The target is the DegV domain-containing protein DR_1986 from Deinococcus radiodurans.

Target sequence: MSIAIVTDSTSDLTPEHLAALGVTGVPLYVLFEGQLYQDGVQLSARQLVEGVRAGKAIPSTSQPSPAEFAQAYAQALEHADEVLSLHISGQLSGTVGSARLAAQEFGGRVTVVDTHTVTLGLGLQVLRAAELVRAGQSVPQIVQTLERVYPQADLRFTVDTLDFLRLNGRIGGASALLGGLLNIKPLLVVRGGRVDAGGRVRGQKKALADLAEHVRRYVSQHGGARVAFLATVGGEEDRAAVRAQLSDLHFQDMGDHEIGAVVTVHAGPGAVGVALEPLSA

Starting nanobody, numbered sequentially along the chain: EVKLVESGGGLVQPGGSLRLSCAASGFTFSRSLMGWYRQTPGKQRDLVADITWEGGTKYGDSVKGRFTISRDNTKNTVYLQMNSLKPEDTAVYYCARGKQYYNIIKGFDFDHWGQGTQVTVSS

A model of the two together, with the target as the first chain:
Amino acid sequence: MSIAIVTDSTSDLTPEHLAALGVTGVPLYVLFEGQLYQDGVQLSARQLVEGVRAGKAIPSTSQPSPAEFAQAYAQALEHADEVLSLHISGQLSGTVGSARLAAQEFGGRVTVVDTHTVTLGLGLQVLRAAELVRAGQSVPQIVQTLERVYPQADLRFTVDTLDFLRLNGRIGGASALLGGLLNIKPLLVVRGGRVDAGGRVRGQKKALADLAEHVRRYVSQHGGARVAFLATVGGEEDRAAVRAQLSDLHFQDMGDHEIGAVVTVHAGPGAVGVALEPLSA
Amino acid sequence: EVKLVESGGGLVQPGGSLRLSCAASGFTFSRSLMGWYRQTPGKQRDLVADITWEGGTKYGDSVKGRFTISRDNTKNTVYLQMNSLKPEDTAVYYCARGKQYYNIIKGFDFDHWGQGTQVTVSS
């Protein structure tokens, strides 16, 4: 049976990348200055950051409607026997709830997954699912594989400020890092589908070194890794610096990625991170 | 309306066998995850076995090798063959239907349950 994959724009895989994989991306929205913009379609992360820096209003985000998912599923089912739909954590967004509601209309042909992650944590799961579809695995086999990988997956990052996470209600356990001393950089993870504290260090240089060292330890502990490097607008040089510290390390390189507008609303500009999975499931 | 009707429970001696059946209606059975759970008083329901729409099976550790789940999509029925029964298998057994919703931490979500059938293994 043929399987179509649907995801949402918080995977931070570009529309071009998704199209090359044959994966459908459903955009979330940014609400800014009274207008709704489709993530990555009507508003880029750069446009968002420029608008915020010109800054009269605080942006927010919203999930796709059940109707938008139903349309995506109907279109996918014109060419596939079933749909596997992978989404940002339900602890961070109502997106998976919209997808679940839409899926009810399709007689069991749509399987919706709460991935308990975001950005390239979700993106790496999408890439692995696409590989498993091409290898001929069924939907139950694919979700079972993703379940085995998840406890070993990691998403670790630093932000310039916790304010975006706090103002948008996604700070989670990272609230333990509030009360900043001069030059203290928070280190954040996604645990149990929510943002959580990963530590703190003094200064940006040490934060980038911590990210690189985390990758190095991960590769040692797991005998390898699939590694994606990510940044919001303004973090690109720092992302390159993390990568440069790993030039002697062998890993499966999943590439450099720009975090999209929706996730940038919550993480802020200048964020840098890594997403990790084991080489084999 | 989703309906799940269990049958085949009863009293059996240790070492004996029973076959439970669950007749399903009100949904697309051939596209659904189906399962058997059991519950003793004062405890939460425990997974006994589930079976995917592709025929893949999963078993609880305490029943592996003794119980077999199967399904017949032409009769909209899921079965649990229980062999080598032990007093510890005494419980109410529930047929369950799984949603097409997967929580990557907890697995498939079961949203409908039958009324249950009592299995008693006398000591």
């Amino acid at each position: 049976m043929s399987i179509a994959i649907v995801t949402d724009s918080t995977s931070d895989l570009t529309p071009e990348h998704l199209a090359a994989l044959g994966v459908t991306g459903v955009p979330l929205y940014v609400l800014f200055e009274g207008q709704l913009y489709q993530d990555g379609v009507q508003l880029s992360a750069r446009q968002l950051v420029e608008g915020v820096r010109a800054g009269k209003a605080i942006p927010s985000t919203s999930q796709p409607s059940p109707a938008e998912f139903a349309q995506a599923y109907a279109q996918a089912l014109e060419h596939a026997d079933e749909v596997l739909s992978l989404h940002i954590s339900g602890q961070l967004s109502g997106t998976v709830g919209s997808a679940r509601l839409a899926a009810q209309e399709f007689g069991g042909r749509v399987t919706v997954v709460d991935t308990h992650t975001v950005t390239l944590g979700l993106g790496l799961q999408v890439l692995r699912a696409a590989e498993l579809v091409r290898a001929g695995q069924s939907v139950p086999q694919i979700v079972q594989t993703l379940e085995r990988v998840y406890p070993q997956a990691d998403l670790r990052f630093t932000v310039d400020t916790l304010d975006f996470l706090r103002l948008n209600g996604r700070i989670g356990g990272a609230s333990a890092l509030l009360g900043g001393l001069l030059n203290i950089k928070p280190l954040l993870v996604v645990r149990g589908g929510r943002v959580d504290a990963g530590g703190r260090v003094r200064g940006q240089k040490k934060a980038l070194a911590d990210l690189a060292e985390h990758v190095r330890r991960y590769v040692s502990q797991h005998g390898g890794a699939r590694v994606a490097f990510l940044a919001t607008v303004g973090g690109e040089e720092d992302r390159a610096a993390v990568r440069a510290q790993l030039s002697d390390l062998h890993f499966q390189d999943m590439g450099d990625h720009e975090i999209g507008a929706v996730v940038t609303v919550h993480a802020g500009p200048g964020a840098v991170g890594v997403a990790l999975e084991p080489l084999s499931a | 309306e989703v309906k799940l009707v269990e049958s085949g429970g009863g009293l059996v001696q240790p070492g004996g066998s029973l076959r439970l059946s669950c007749a399903a209606s009100g949904f697309t059975f051939s596209r659904s995850l189906m399962g058997w759970y059991r519950q003793t008083p004062g405890k939460q329901r425990d997974l006994v076995a589930d079976i995917t729409w592709e025929g893949g099976t999963k078993y609880g550790d305490s029943v592996k090798g003794r119980f077999t789940i199967s399904r017949d999509n032409t009769k909209n029925t899921v079965y649990l063959q229980m062999n080598s029964l032990k007093p510890e298998d005494t419980a109410v057994y529930y047929c369950a239907r799984g949603k097409q919703y997967y929580n990557i931490i907890k697995g498939f979500d079961f949203d409908h349950w039958g009324q249950g059938t009592q299995v008693t293994v006398s000591s």

All structures and binding outcomes here are predictions from a modelled interface, not measurements.

The first variant combines E54Y in CDR2 with I105V in CDR3, and predicted affinity falls sharply. In the starting binder, E54 rests against target S138 and P140, near the like-charged E82, while binder I105 lies against target H116 and Y150. The variant cannot be placed reliably, so contacts do not explain the loss, and the start remains the current lead.

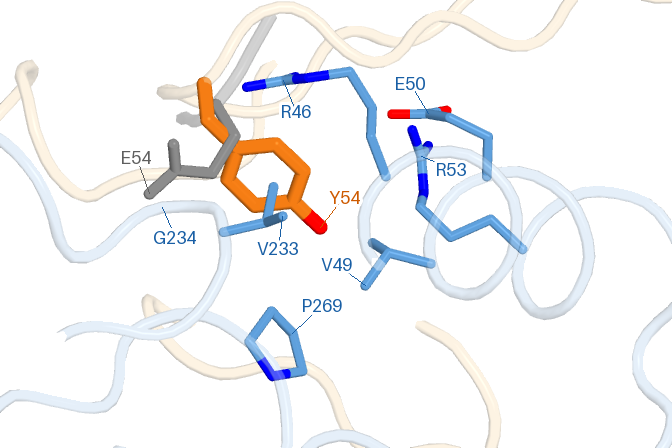
E54Y near target R46, E50 and R53, with the old binder superposed on the new pose; the old side chain is gray, the new one orange and target residues blue. Dashes in these pictures mark polar contacts in a single prediction; the text counts only contacts that most of the models share.

The CDR3 edits N103T and I105L together are predicted to boost binding. Binder N103 hydrogen-bonds to target H116, whereas T103 bonds to target R100 and packs against D114 and H116. Binder L105 keeps the contact with target Y150 and adds a backbone hydrogen bond to E147. The loop may sit better as a whole, though neither edit can be credited alone. Both are carried forward.

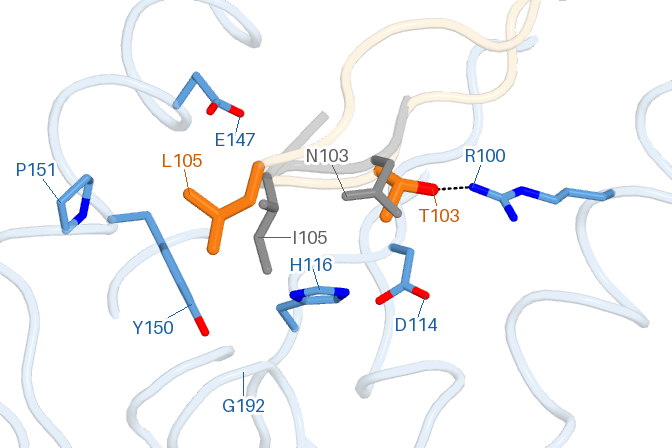
N103T and I105L with target R100, D114, H116, E147 and Y150.

With G56S in CDR2 and I104V in CDR3, the modelled interface deteriorates severely, leaving no dependable pose. In the current lead, G56 makes no lasting contact, but I104 pairs its backbone with target D114 and nestles against T115, L146 and Y150. Valine may be too short for this largely hydrophobic patch, although the serine could also contribute.

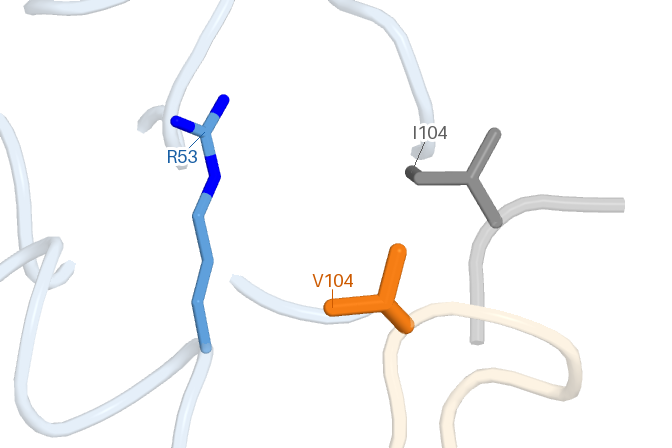
I104V near target R53, with the old binder superposed on the new pose.

Pairing G56E with Q100E is predicted to diminish binding greatly. Binder Q100, in CDR3, hydrogen-bonds to target T111 and the backbones of G108 and V112. Glutamate lacks the amide's hydrogen-bond donor and adds a charge, a plausible cost, but the variant's position is uncertain and the edits cannot be separated.

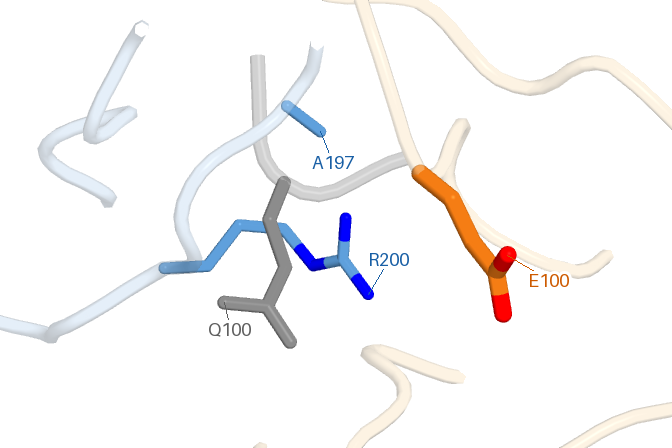
Q100E near target A197 and R200, with the old binder superposed on the new pose.

For T52I with T103Q, predicted affinity falls steeply. In the current lead, T52 in CDR2 touches target P140, and T103 sits among target R100, D114 and H116. Larger side chains might crowd either site, but there is no reliable pose to show it.

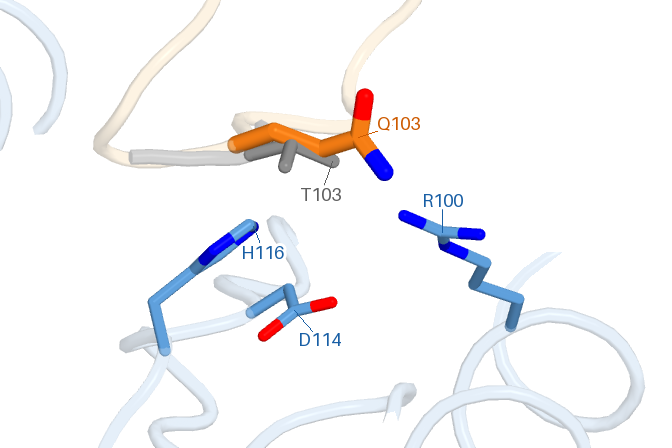
T103Q with target R100, D114 and H116.

G56D and K99S come next, and the modelled interface improves. Neither original residue holds a steady contact. Binder D56 only grazes target S138, P140 and Q141, and S99 in CDR3 hardly reaches target R100. Elsewhere, binder D109 gains a salt bridge to target R100, while binder Y101 and Y102 lose their hydrogen bonds to it. Removing a nearby lysine may help the arginine pair with the aspartate. This variant becomes the current lead.

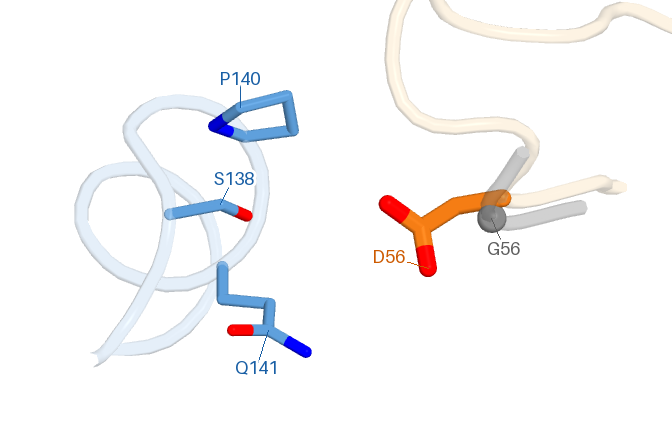
G56D beside target S138, P140 and Q141.

The single CDR3 edit D109T is predicted to diminish binding substantially. Neutral threonine loses the salt bridge to target R100 and finds no stable partner. Binder Y101 and Y102 gain hydrogen bonds without making up the loss, which suggests that the charge pair matters.

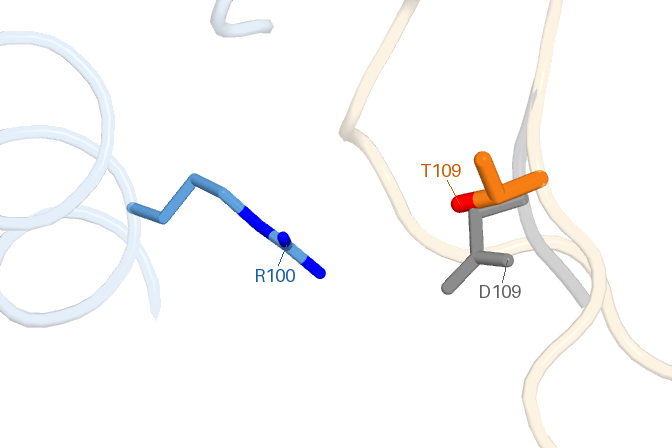
D109T with target R100.

With T52H alone, predicted affinity falls markedly. Histidine still contacts target P140, but the neighbouring binder W53 loses its packing against target V139 and P140. The bulkier ring probably displaces the tryptophan from this hydrophobic surface. New polar contacts, including a salt bridge from binder K58 to target E147, do not compensate.

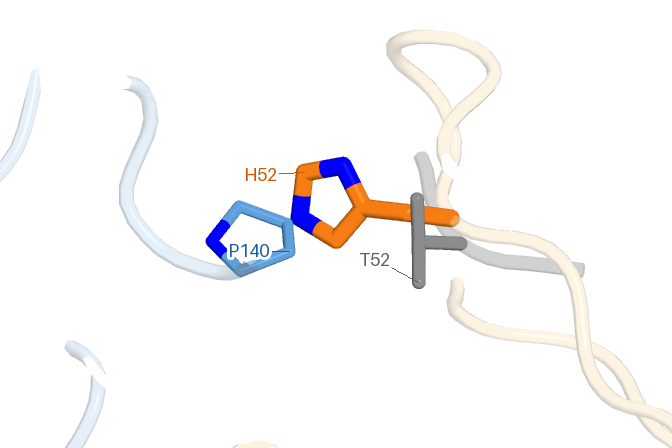
T52H against target P140.

When E54I is combined with S99K, the modelled interface deteriorates drastically and no trustworthy pose emerges. The edits replace the glutamate lying against target S138 and P140 and restore the lysine near target R100. Earlier leads held a pose with K99, so suspicion falls on E54I. Both replacements of binder E54 accompany large losses despite removing a like charge near target E82, although neither is tested alone.

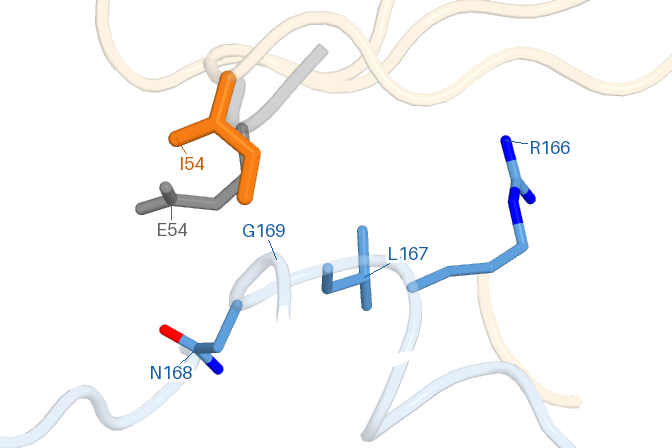
E54I near target R166, L167, N168 and G169, with the old binder superposed on the new pose.

Y101W, in CDR3, is predicted to diminish binding severely. Binder Y101 fits against target R100, V112 and D114. Tryptophan is also aromatic but may be too large for that space, an inference that the variant's uncertain placement cannot confirm.

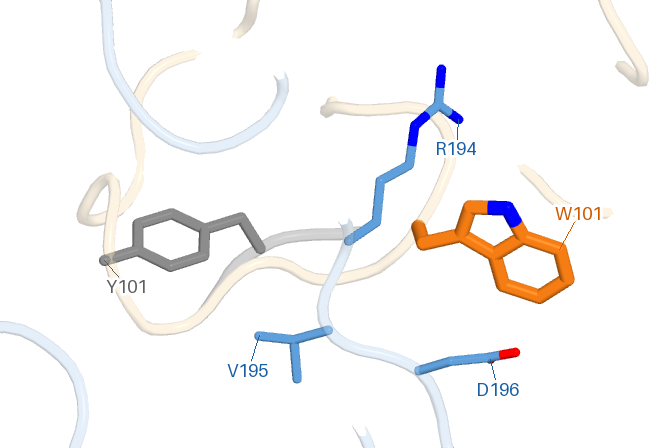
Y101W near target R194, V195 and D196, with the old binder superposed on the new pose.

With S32Y in CDR1, predicted affinity rises sharply. Serine makes no persistent contact, whereas tyrosine lies against target G107 and G108 and hydrogen-bonds to the G108 backbone. Glycines leave the main chain exposed, which likely suits a flat ring with a polar tip. The edit joins the current lead.

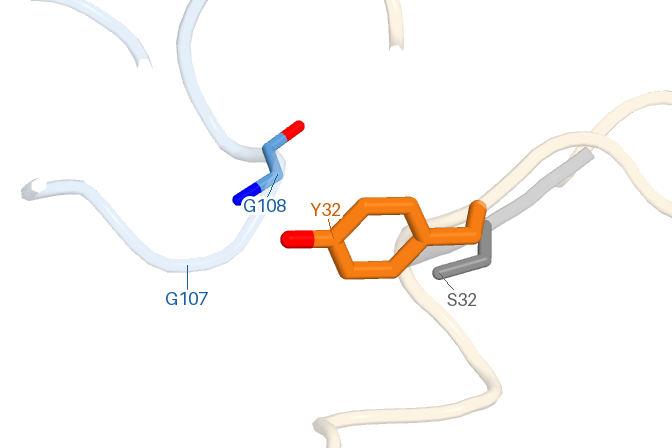
S32Y beside target G107 and G108.

R31T together with Y32Q is predicted to diminish binding. Binder R31 rests on target G108 and R109; threonine keeps the G108 contact and bonds to the G107 backbone. Binder Q32, however, only brushes the two glycines. Losing the ring probably outweighs the new bond, though R31T may share the cost.

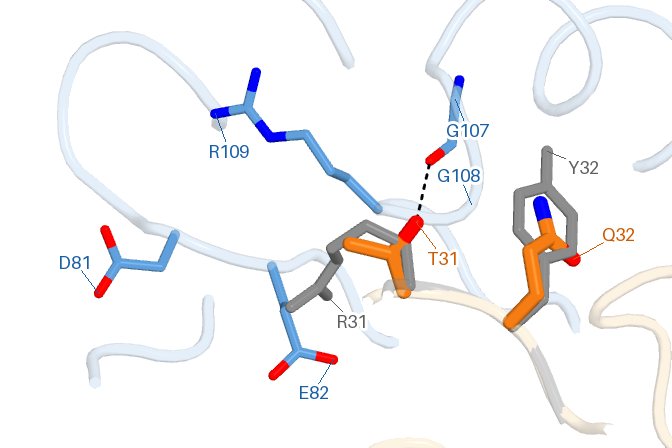
R31T and Y32Q with target D81, E82, G107, G108 and R109.

Under Y101Q and T103H, the modelled interface deteriorates. Binder Q101 hydrogen-bonds to target R100 but lacks the tyrosine's packing against V96 and V112. Binder H103 bonds to target H116 but gives up the contact with D114. The salt bridge from binder D109 also disappears, so the added hydrogen bonds seem a poor exchange.

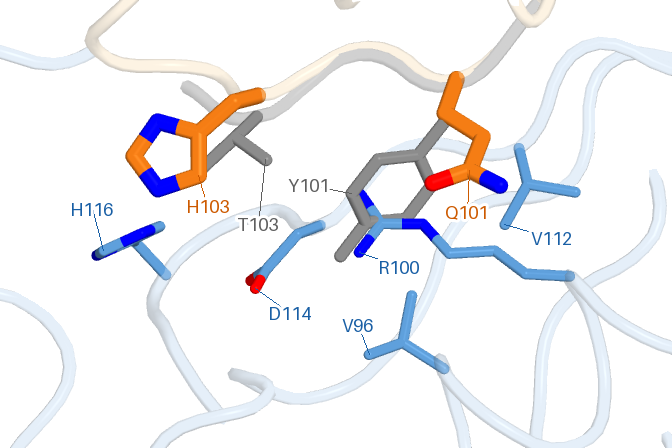
Y101Q and T103H with target V96, R100, V112, D114 and H116.

For Y102F in CDR3, predicted affinity falls. Phenylalanine preserves the backbone pairing with target V112 and D114 and the packing against V113, V143 and E147. Without the hydroxyl it cannot hydrogen-bond to target E147, and binder L105 loses its bond to that residue too. The hydroxyl may therefore hold the glutamate in place for both.

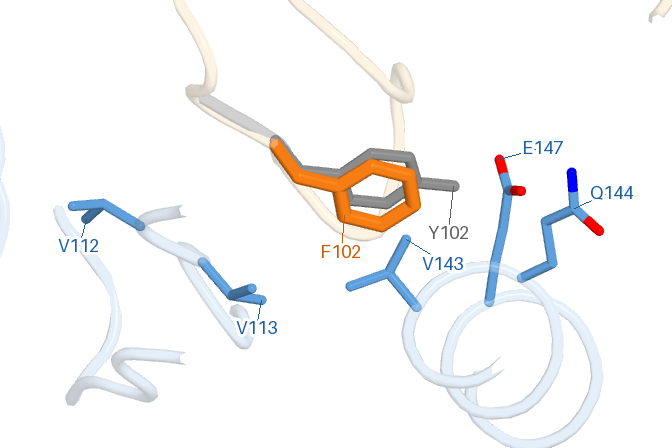
Y102F with target V112, V113, V143 and E147.

The best design overall carries S32Y, G56D, K99S, N103T and I105L, and is predicted to bind far better than the start, with a confidently modelled interface.

Final sequence: EVKLVESGGGLVQPGGSLRLSCAASGFTFSRYLMGWYRQTPGKQRDLVADITWEGDTKYGDSVKGRFTISRDNTKNTVYLQMNSLKPEDTAVYYCARGSQYYTILKGFDFDHWGQGTQVTVSS

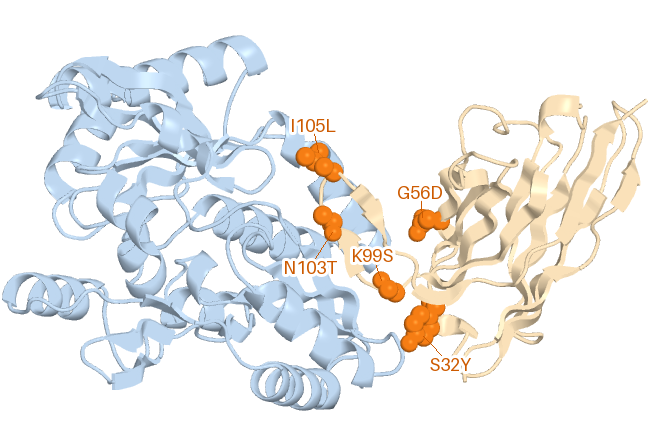
The whole final complex, with the target pale blue, the binder pale orange and side chains that differ from the start as orange spheres.

For this target, the predictions favour a CDR3 whose backbone at Q100, Y102 and I104 pairs with the target strand at V112 and D114. Around that pairing, they favour tyrosine at binder 101 for packing, tyrosine at 102 for its bond to target E147, and aspartate at 109 opposite target R100. Binder I104 and L105 supply aliphatic contacts with target Y150, and small polar residues at binder 99 and 103 appear suitable, though these positions change only in paired edits. Outside CDR3, the predictions favour tyrosine at binder 32 over the target's glycine loop, and a compact residue at 52 that leaves binder W53 against target V139 and P140. They argue against extra bulk at binder 52 or 101, against trading aromatic packing for scattered hydrogen bonds and, less certainly, against replacing binder E54, charging Q100 or shortening I104.